Interviewer: Which surface does this antibody Fv cover? The target is a bacterial protein of the cold-shock DNA-binding family, with the sequence: MLLGKVKWFNNAKGYGFIVAEDGVDVFVHYSVIQMEGFRTLREGQLVRYEATEGPKGRLATRVIPRVEDDEPSQA

The starting design is: VH: EVKLEESGGGLVQPGGSMKLSCATSGFIFSDYAMDWVRQSPEKGLEWVAEIDLHIFDYATYYAESVKGRFTISRDDSKRRVYLQMNTLRAEDTGIYYCTGGLPEQEVLEYWGQGTLVTVSA VL: DVVMTQTPLSLPVSLGNQASISCRSSQSLVDNSGHNLLHWYLQKPGQSPKLLIYKASNRASGVPDRFSGSGSGTDFTLKISRVEAEDLGVYFCSQTFQFPITFGSGTKLEIK

This is the structural model for those sequences.
Amino acid sequence: MLLGKVKWFNNAKGYGFIVAEDGVDVFVHYSVIQMEGFRTLREGQLVRYEATEGPKGRLATRVIPRVEDDEPSQA
Amino acid sequence: EVKLEESGGGLVQPGGSMKLSCATSGFIFSDYAMDWVRQSPEKGLEWVAEIDLHIFDYATYYAESVKGRFTISRDDSKRRVYLQMNTLRAEDTGIYYCTGGLPEQEVLEYWGQGTLVTVSA
Amino acid sequence: DVVMTQTPLSLPVSLGNQASISCRSSQSLVDNSGHNLLHWYLQKPGQSPKLLIYKASNRASGVPDRFSGSGSGTDFTLKISRVEAEDLGVYFCSQTFQFPITFGSGTKLEIK
């Protein structure tokens, strides 16, 4: 799985983009977001993802949201 | 200079059909979601329909009041958006604006001058 | 549908005075990123609407700094610090938080 940062996400339409580490935009549809409840992302959120090259560019096939360092594992 | 220019409005009887066209220039049309918004004295500004970008499969969205009667479409090579209106009703009367914006901005940024549609017996 | 309620419906003001227009939505317009998806338009007589303020507080290109937007959630305000004759028209708020896109009924700014 790769690491990326959410560039923007349109909640009304259920899609957006991740910026990959190489700077290329990766399209994200809400259906590939692995989370419980309403599937959405927030601008600037770090995610892990899998992607493939499609006819319209790089496409996420699986996205796992991560809440960066909110986990209280070191307290 | 950004320009949006609507055409195709006029007088039509209830139950009739009409197709509106919007010619655009001055921006990268293929990057913009495009919309129709209408305005009447009775209802004010009322969003009608939106068509999304090619990369989003030209997904379409409609106001409930027009679903099944109106079809939005676009031709990116001609920089045009269209509204096919069938089974017209008196309440469809108004000024129809072509508008749109970038999906990431989530706002209707550019507006045309409008074309008048009058549905009357 | 998100209902957008504007007050007042008519606002007479003397040139040089401040004007303040309220917009209330029937539900929160804050997205997951913290953006308020509420926008303001001015329709001058005989013209189409023109974007003034987007996402509650950001001025569109070419809009004078005497226009400012504020608010969050369900309550939003447009202020004009010193009204000029060219500000005459109808002001609309609008939300793009969810479909259908909806608009307020408008506030007519009248110069005394």

Designer: It covers a patch of aromatic side chains on the target's strands, bordered by loops bearing lysines and other polar residues. All structures and binding outcomes here are computed, not measured. Numbering is sequential along each chain; binder residues carry VH or VL, and the rest are the target's.

Interviewer: The first design combines VH A33→F in CDR-H1 with VH E104→L in CDR-H3. The alanine grazes target K13, and the glutamate rests against W8. What happens?

Designer: The pair is predicted to impair binding severely, and no reliable pose emerges. Phenylalanine may crowd K13, or leucine may be a poor substitute for the acid; the effects can't be separated.

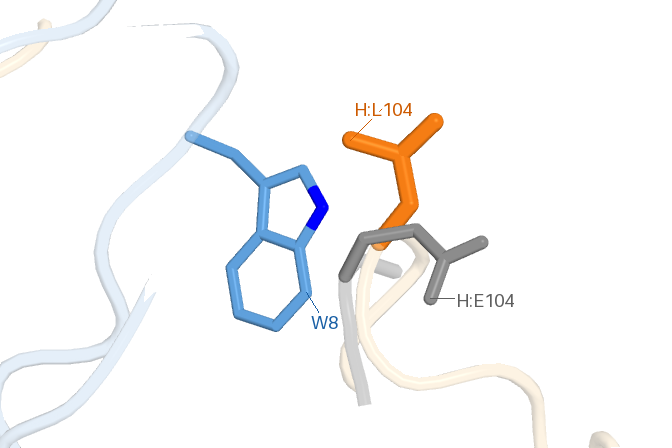
VH E104→L beside target W8, with the old side chain gray, the new one orange and target residues blue. Dashes in these pictures mark polar contacts in a single prediction; only those that persist from model to model count as bonds in the text.

Interviewer: What about VH H54→E in CDR-H2, whose backbone hydrogen-bonds to K56, together with VH E104→I at the W8 contact?

Designer: That is predicted to impair binding. The pose is too uncertain to show new contacts or implicate either change. The starting design remains the incumbent, our best so far.

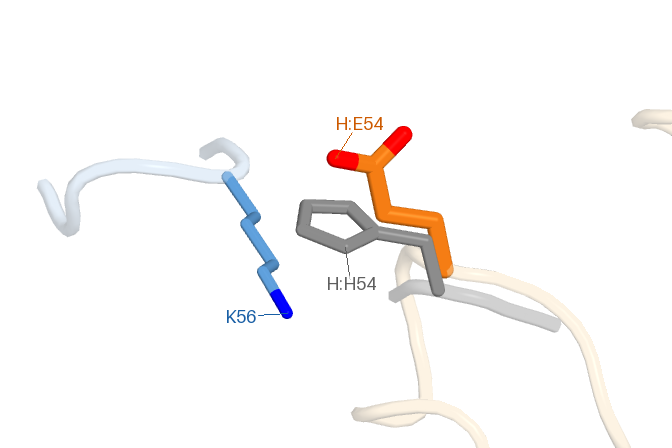
VH H54→E with target K56.

Interviewer: Next come VH I55→L and VH E106→Q. The isoleucine only brushes F17 and K56, while the glutamate lies against N10.

Designer: This design is predicted to improve binding, and both changes carry forward. Leucine settles against F17 and K56, perhaps because branching farther from the backbone suits that spot. Glutamine keeps the N10 contact and adds a hydrogen bond, as two amides readily can. Either or both could account for the gain.

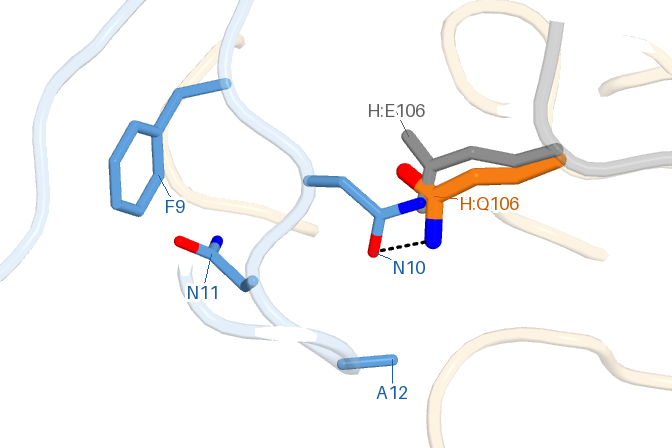
VH E106→Q with target F9, N10, N11 and A12.

Interviewer: VH D52 lies against K13 and Y15, forming a salt bridge with the first and a hydrogen bond with the second. How does VH D52→T fare?

Designer: It is predicted to impair binding sharply, leaving no dependable pose. Threonine can hydrogen-bond but has no charge to pair with lysine, which probably matters here.

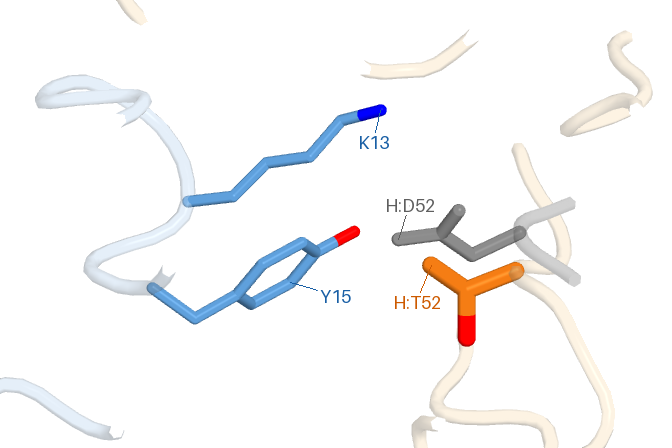
VH D52→T with target K13 and Y15.

Interviewer: Consider VH E50→K with VH Q106→M. The glutamate forms another salt bridge with K13, and the glutamine hydrogen-bonds to N10.

Designer: Together they are predicted to impair binding greatly. The model cannot place the complex with confidence. A lysine facing K13 would likely be repelled, and methionine lacks glutamine's amide, so both are suspects.

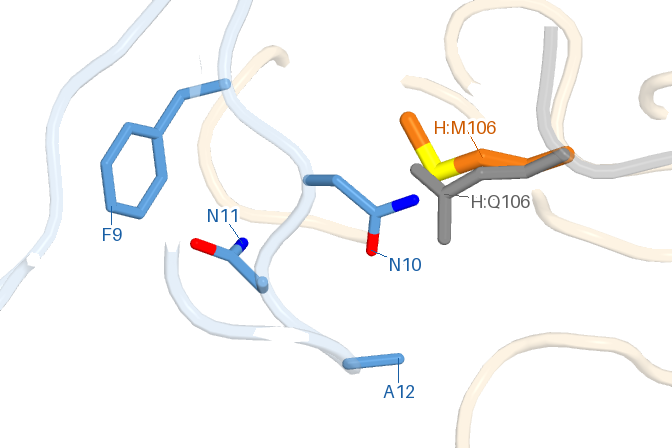
VH Q106→M laid onto the earlier design's pose, with target F9, N10, N11 and A12.

Interviewer: And VH D52→F, at the K13 and Y15 contact, alongside VL T96→V in CDR-L3, where threonine just reaches A12?

Designer: This too is predicted to impair binding heavily, without a trustworthy pose. Phenylalanine can make neither of the aspartate's polar bonds, making it the likelier cause, though valine may contribute.

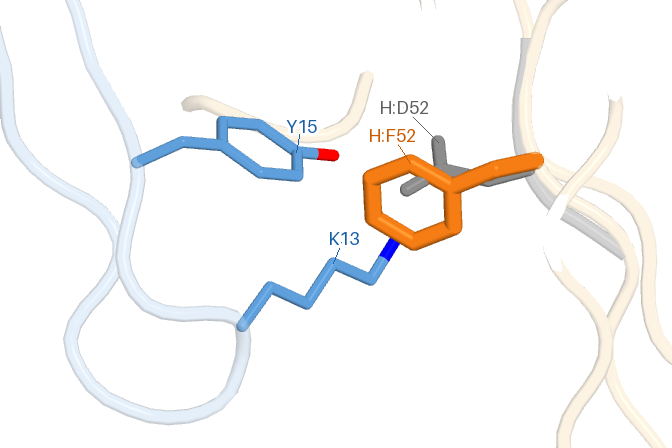
VH D52→F laid onto the earlier design's pose, with target K13 and Y15.

Interviewer: Suppose VH A33→S, at the edge of K13, accompanies VH H54→E, at the backbone bond to K56.

Designer: Predicted binding is essentially unchanged, so the incumbent stays. Serine still only skims K13, and the K56 bond survives, presumably because it uses the backbone. That hints that VH E104→I was the trouble in the earlier pairing with VH H54→E.

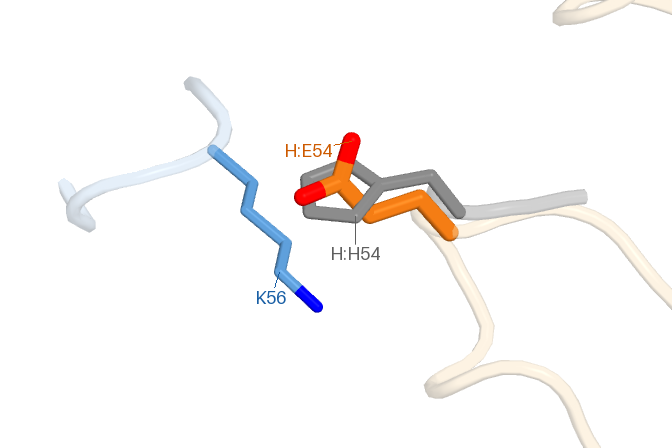
VH H54→E with target K56.

Interviewer: Now take VH P103→T and VL F99→Y. The proline sits against W8 and Y15 with a backbone hydrogen bond to N10; the phenylalanine covers A12 and K13.

Designer: The combination is predicted to impair binding. Both replacements retain those contacts, and threonine adds packing with N10 and K13, but VH D52 stops packing against Y15. Proline's rigidity may help shape the loop, or tyrosine's hydroxyl may fit poorly.

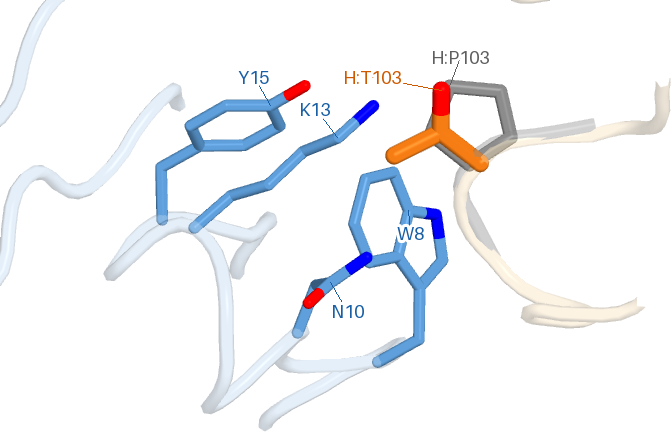
VH P103→T with target W8, N10, K13 and Y15.

Interviewer: What if VH D57→N replaces the salt bridge partner of K56, while VL F99→L replaces the ring over A12 and K13?

Designer: They are predicted to impair binding by a wide margin. Asparagine makes only a hydrogen bond to K56, and leucine has no lasting target contact. VH H54 gains packing against K56, which apparently cannot make up for losing both a charge pair and the ring.

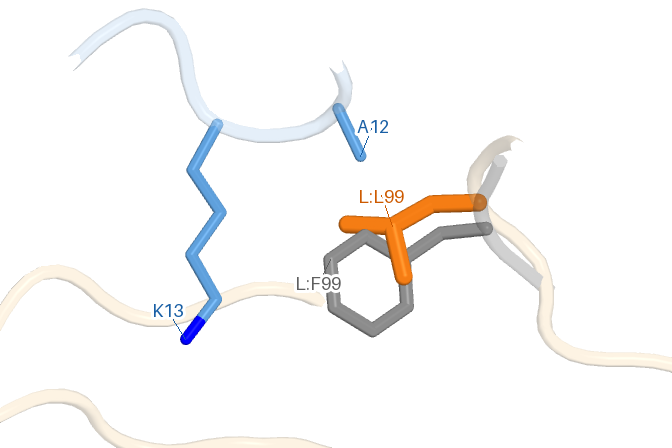
VL F99→L with target A12 and K13.

Interviewer: VL D31 in CDR-L1 makes only glancing contact with N11. Does VL D31→S matter?

Designer: Yes, it is predicted to impair binding. Serine touches N11 just as lightly, so the contacts don't explain the loss.

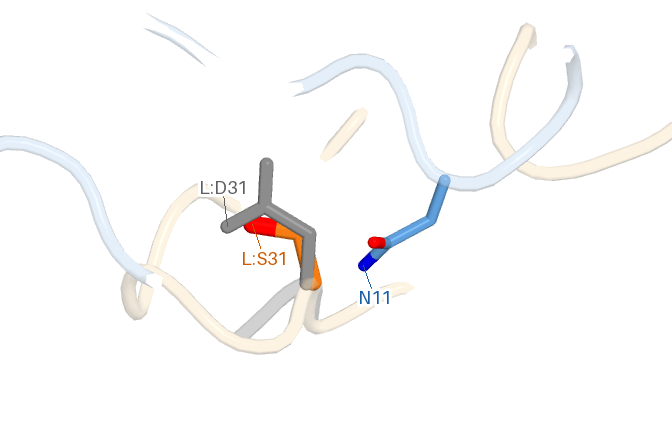
VL D31→S with target N11.

Interviewer: Another design pairs VH L102→K with VL H35→Y. The leucine has no persistent target contact, and the histidine hardly reaches E43.

Designer: This one is predicted to improve binding and becomes the incumbent, with both changes. Tyrosine lies against E43 and hydrogen-bonds to it, although VL N32 loses a hydrogen bond to T40. The lysine makes no sustained contact either. Tyrosine's longer reach and hydroxyl plausibly explain the gain, but an indirect effect of lysine remains possible.

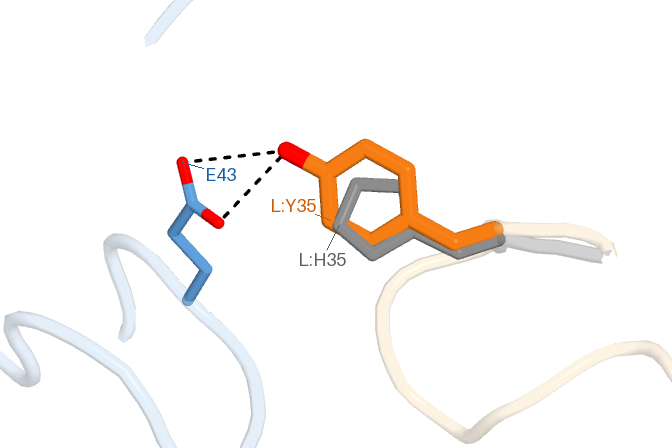
VL H35→Y with target E43.

Interviewer: What does VH E104→Y do by itself, where the glutamate meets W8?

Designer: It is predicted to impair binding. Tyrosine still contacts W8, but VH P103 no longer does. Alongside the leucine and isoleucine designs, this suggests that a flexible, charged side chain suits the position better than a more hydrophobic one.

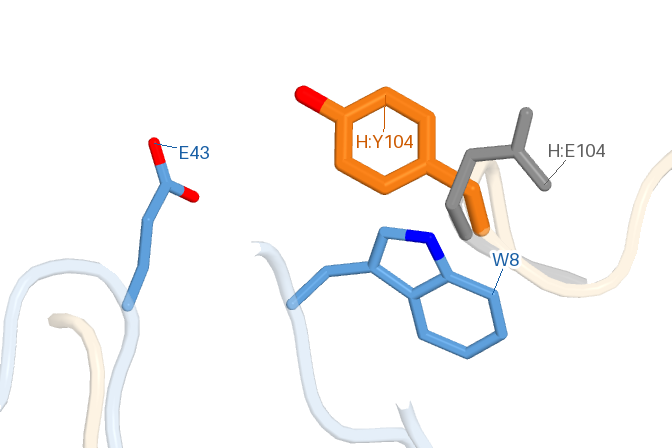
VH E104→Y with target W8 and E43.

Interviewer: How about VH A33→D with VL T96→I? The old residues lightly touch K13 and A12, respectively.

Designer: These changes are predicted to impair binding. Aspartate forms a salt bridge with K13, isoleucine remains peripheral to A12, and VH P103 loses its Y15 contact. Another acid may crowd a lysine already paired with VH E50 and VH D52, though isoleucine could also be responsible.

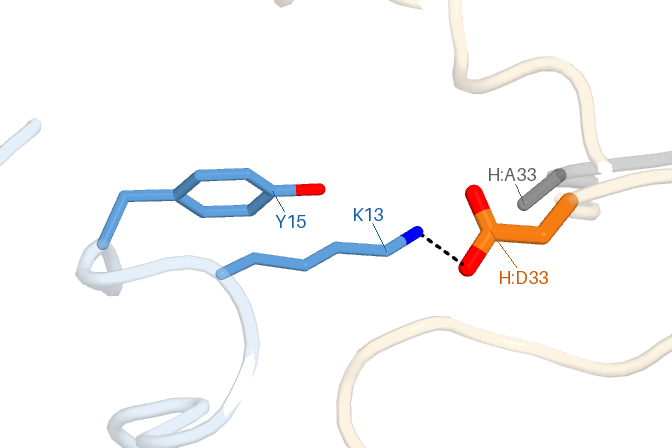
VH A33→D with target K13 and Y15.

Interviewer: And VH E50→L alone, at its salt bridge with K13?

Designer: Leucine there is predicted to impair binding. It lies against K13 but cannot pair with its charge. VH Y61 also loses contact with K13, and VH Q106 loses its hydrogen bond to N10, so the glutamate may help position the surrounding interface.

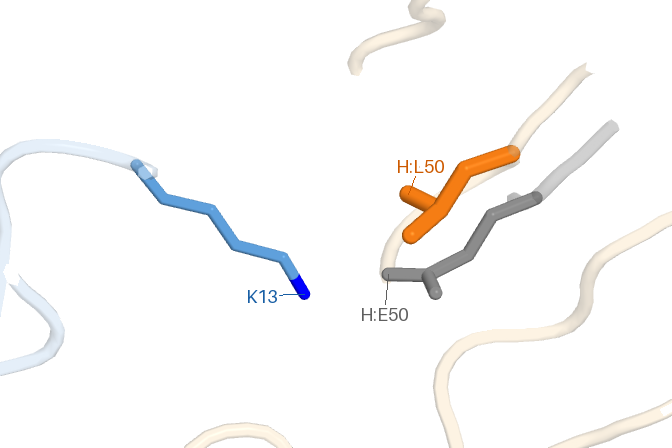
VH E50→L with target K13.

Interviewer: VH D52→Y puts a ring with a hydroxyl where aspartate bonds to K13 and Y15. What follows?

Designer: It is predicted to impair binding drastically, and no convincing pose remains. Threonine, phenylalanine and tyrosine differ in size and polarity but all lack charge, which points to a need for the carboxylate.

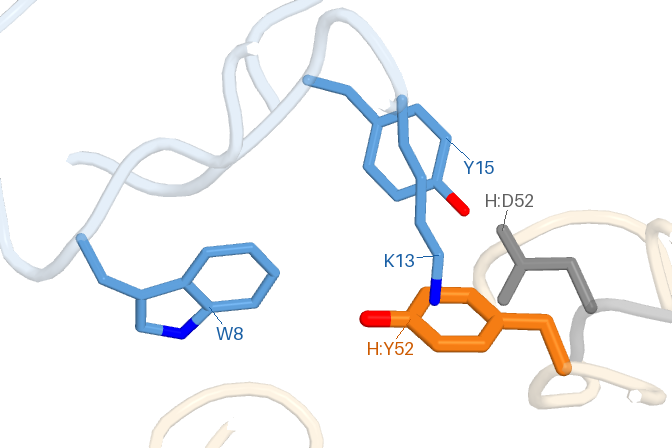
VH D52→Y with target W8, K13 and Y15.

Interviewer: VH F56 in CDR-H2 rests on the aromatic trio Y15, F17 and F27. What comes of VH F56→V?

Designer: Valine is predicted to improve binding and joins the incumbent. It keeps Y15 and F27 while giving up F17. VH L55 trades K56 for F27, VH H54 now packs against K56, and VL S33 meets R42. The smaller side chain may let its neighbours settle more snugly onto the target.

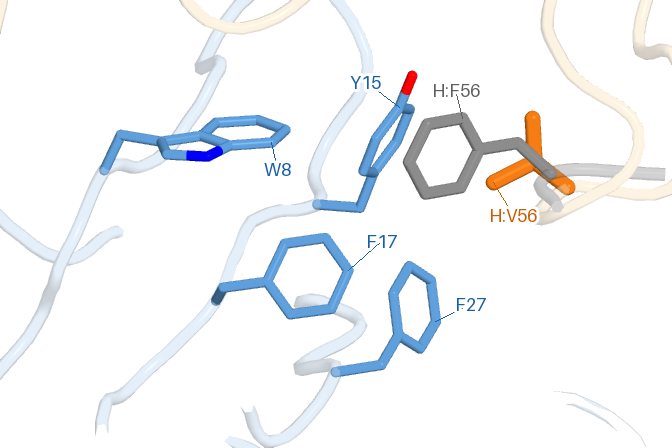
VH F56→V with target W8, Y15, F17 and F27.

Interviewer: What of VH L55→P with VH D57→F? The leucine now lies against F17 and F27, and the aspartate pairs with K56.

Designer: That design is predicted to impair binding markedly. Proline merely grazes F27, phenylalanine finds no stable contact, and VL S33 loses R42. Sacrificing hydrophobic packing and a salt bridge together probably explains it, in unknown proportions.

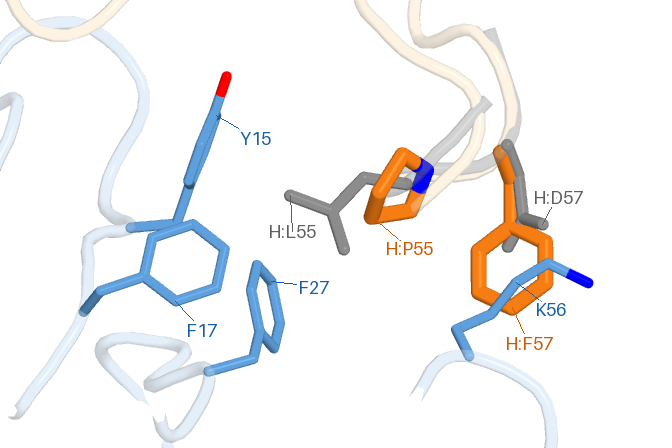
VH L55→P and VH D57→F with target Y15, F17, F27 and K56.

Interviewer: Which design is best overall?

Designer: The one carrying VH I55→L, VH F56→V, VH L102→K, VH E106→Q and VL H35→Y. It is predicted to bind far better than the start, with a confidently modelled interface. Its sequence is: VH: EVKLEESGGGLVQPGGSMKLSCATSGFIFSDYAMDWVRQSPEKGLEWVAEIDLHLVDYATYYAESVKGRFTISRDDSKRRVYLQMNTLRAEDTGIYYCTGGKPEQQVLEYWGQGTLVTVSA VL: DVVMTQTPLSLPVSLGNQASISCRSSQSLVDNSGYNLLHWYLQKPGQSPKLLIYKASNRASGVPDRFSGSGSGTDFTLKISRVEAEDLGVYFCSQTFQFPITFGSGTKLEIK

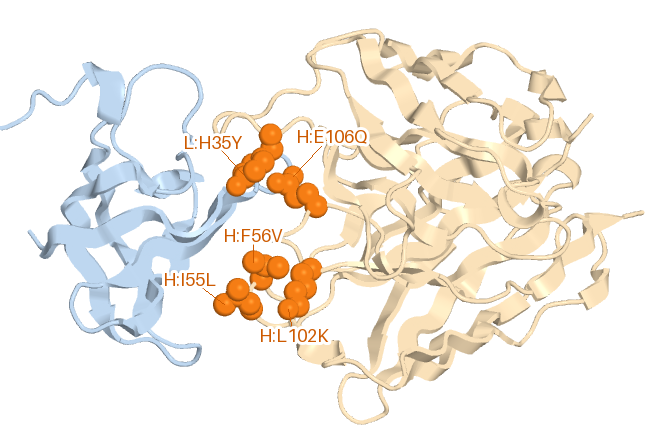
The final complex, with the target pale blue, the binder pale orange and side chains differing from the start as orange spheres.

Interviewer: So what does this target want from a binder?

Designer: The predictions favor acids facing its lysines: VH D52 above all, and VH E50, at K13, and probably VH D57 at K56. Over Y15, F17 and F27, they favor moderately sized aliphatic side chains, as in VH L55 and VH V56. The best design keeps VH P103 and VH E104 against W8 and VL F99 over A12 and K13. It also offers hydrogen bonds to N10 and E43 through VH Q106 and VL Y35, though neither change is assessed alone.

The predictions argue against removing those acids or VL D31, making VH E104 hydrophobic, and, more tentatively, putting anything larger than serine at VH position 33. An added contact seems to help only when the surrounding fit holds up.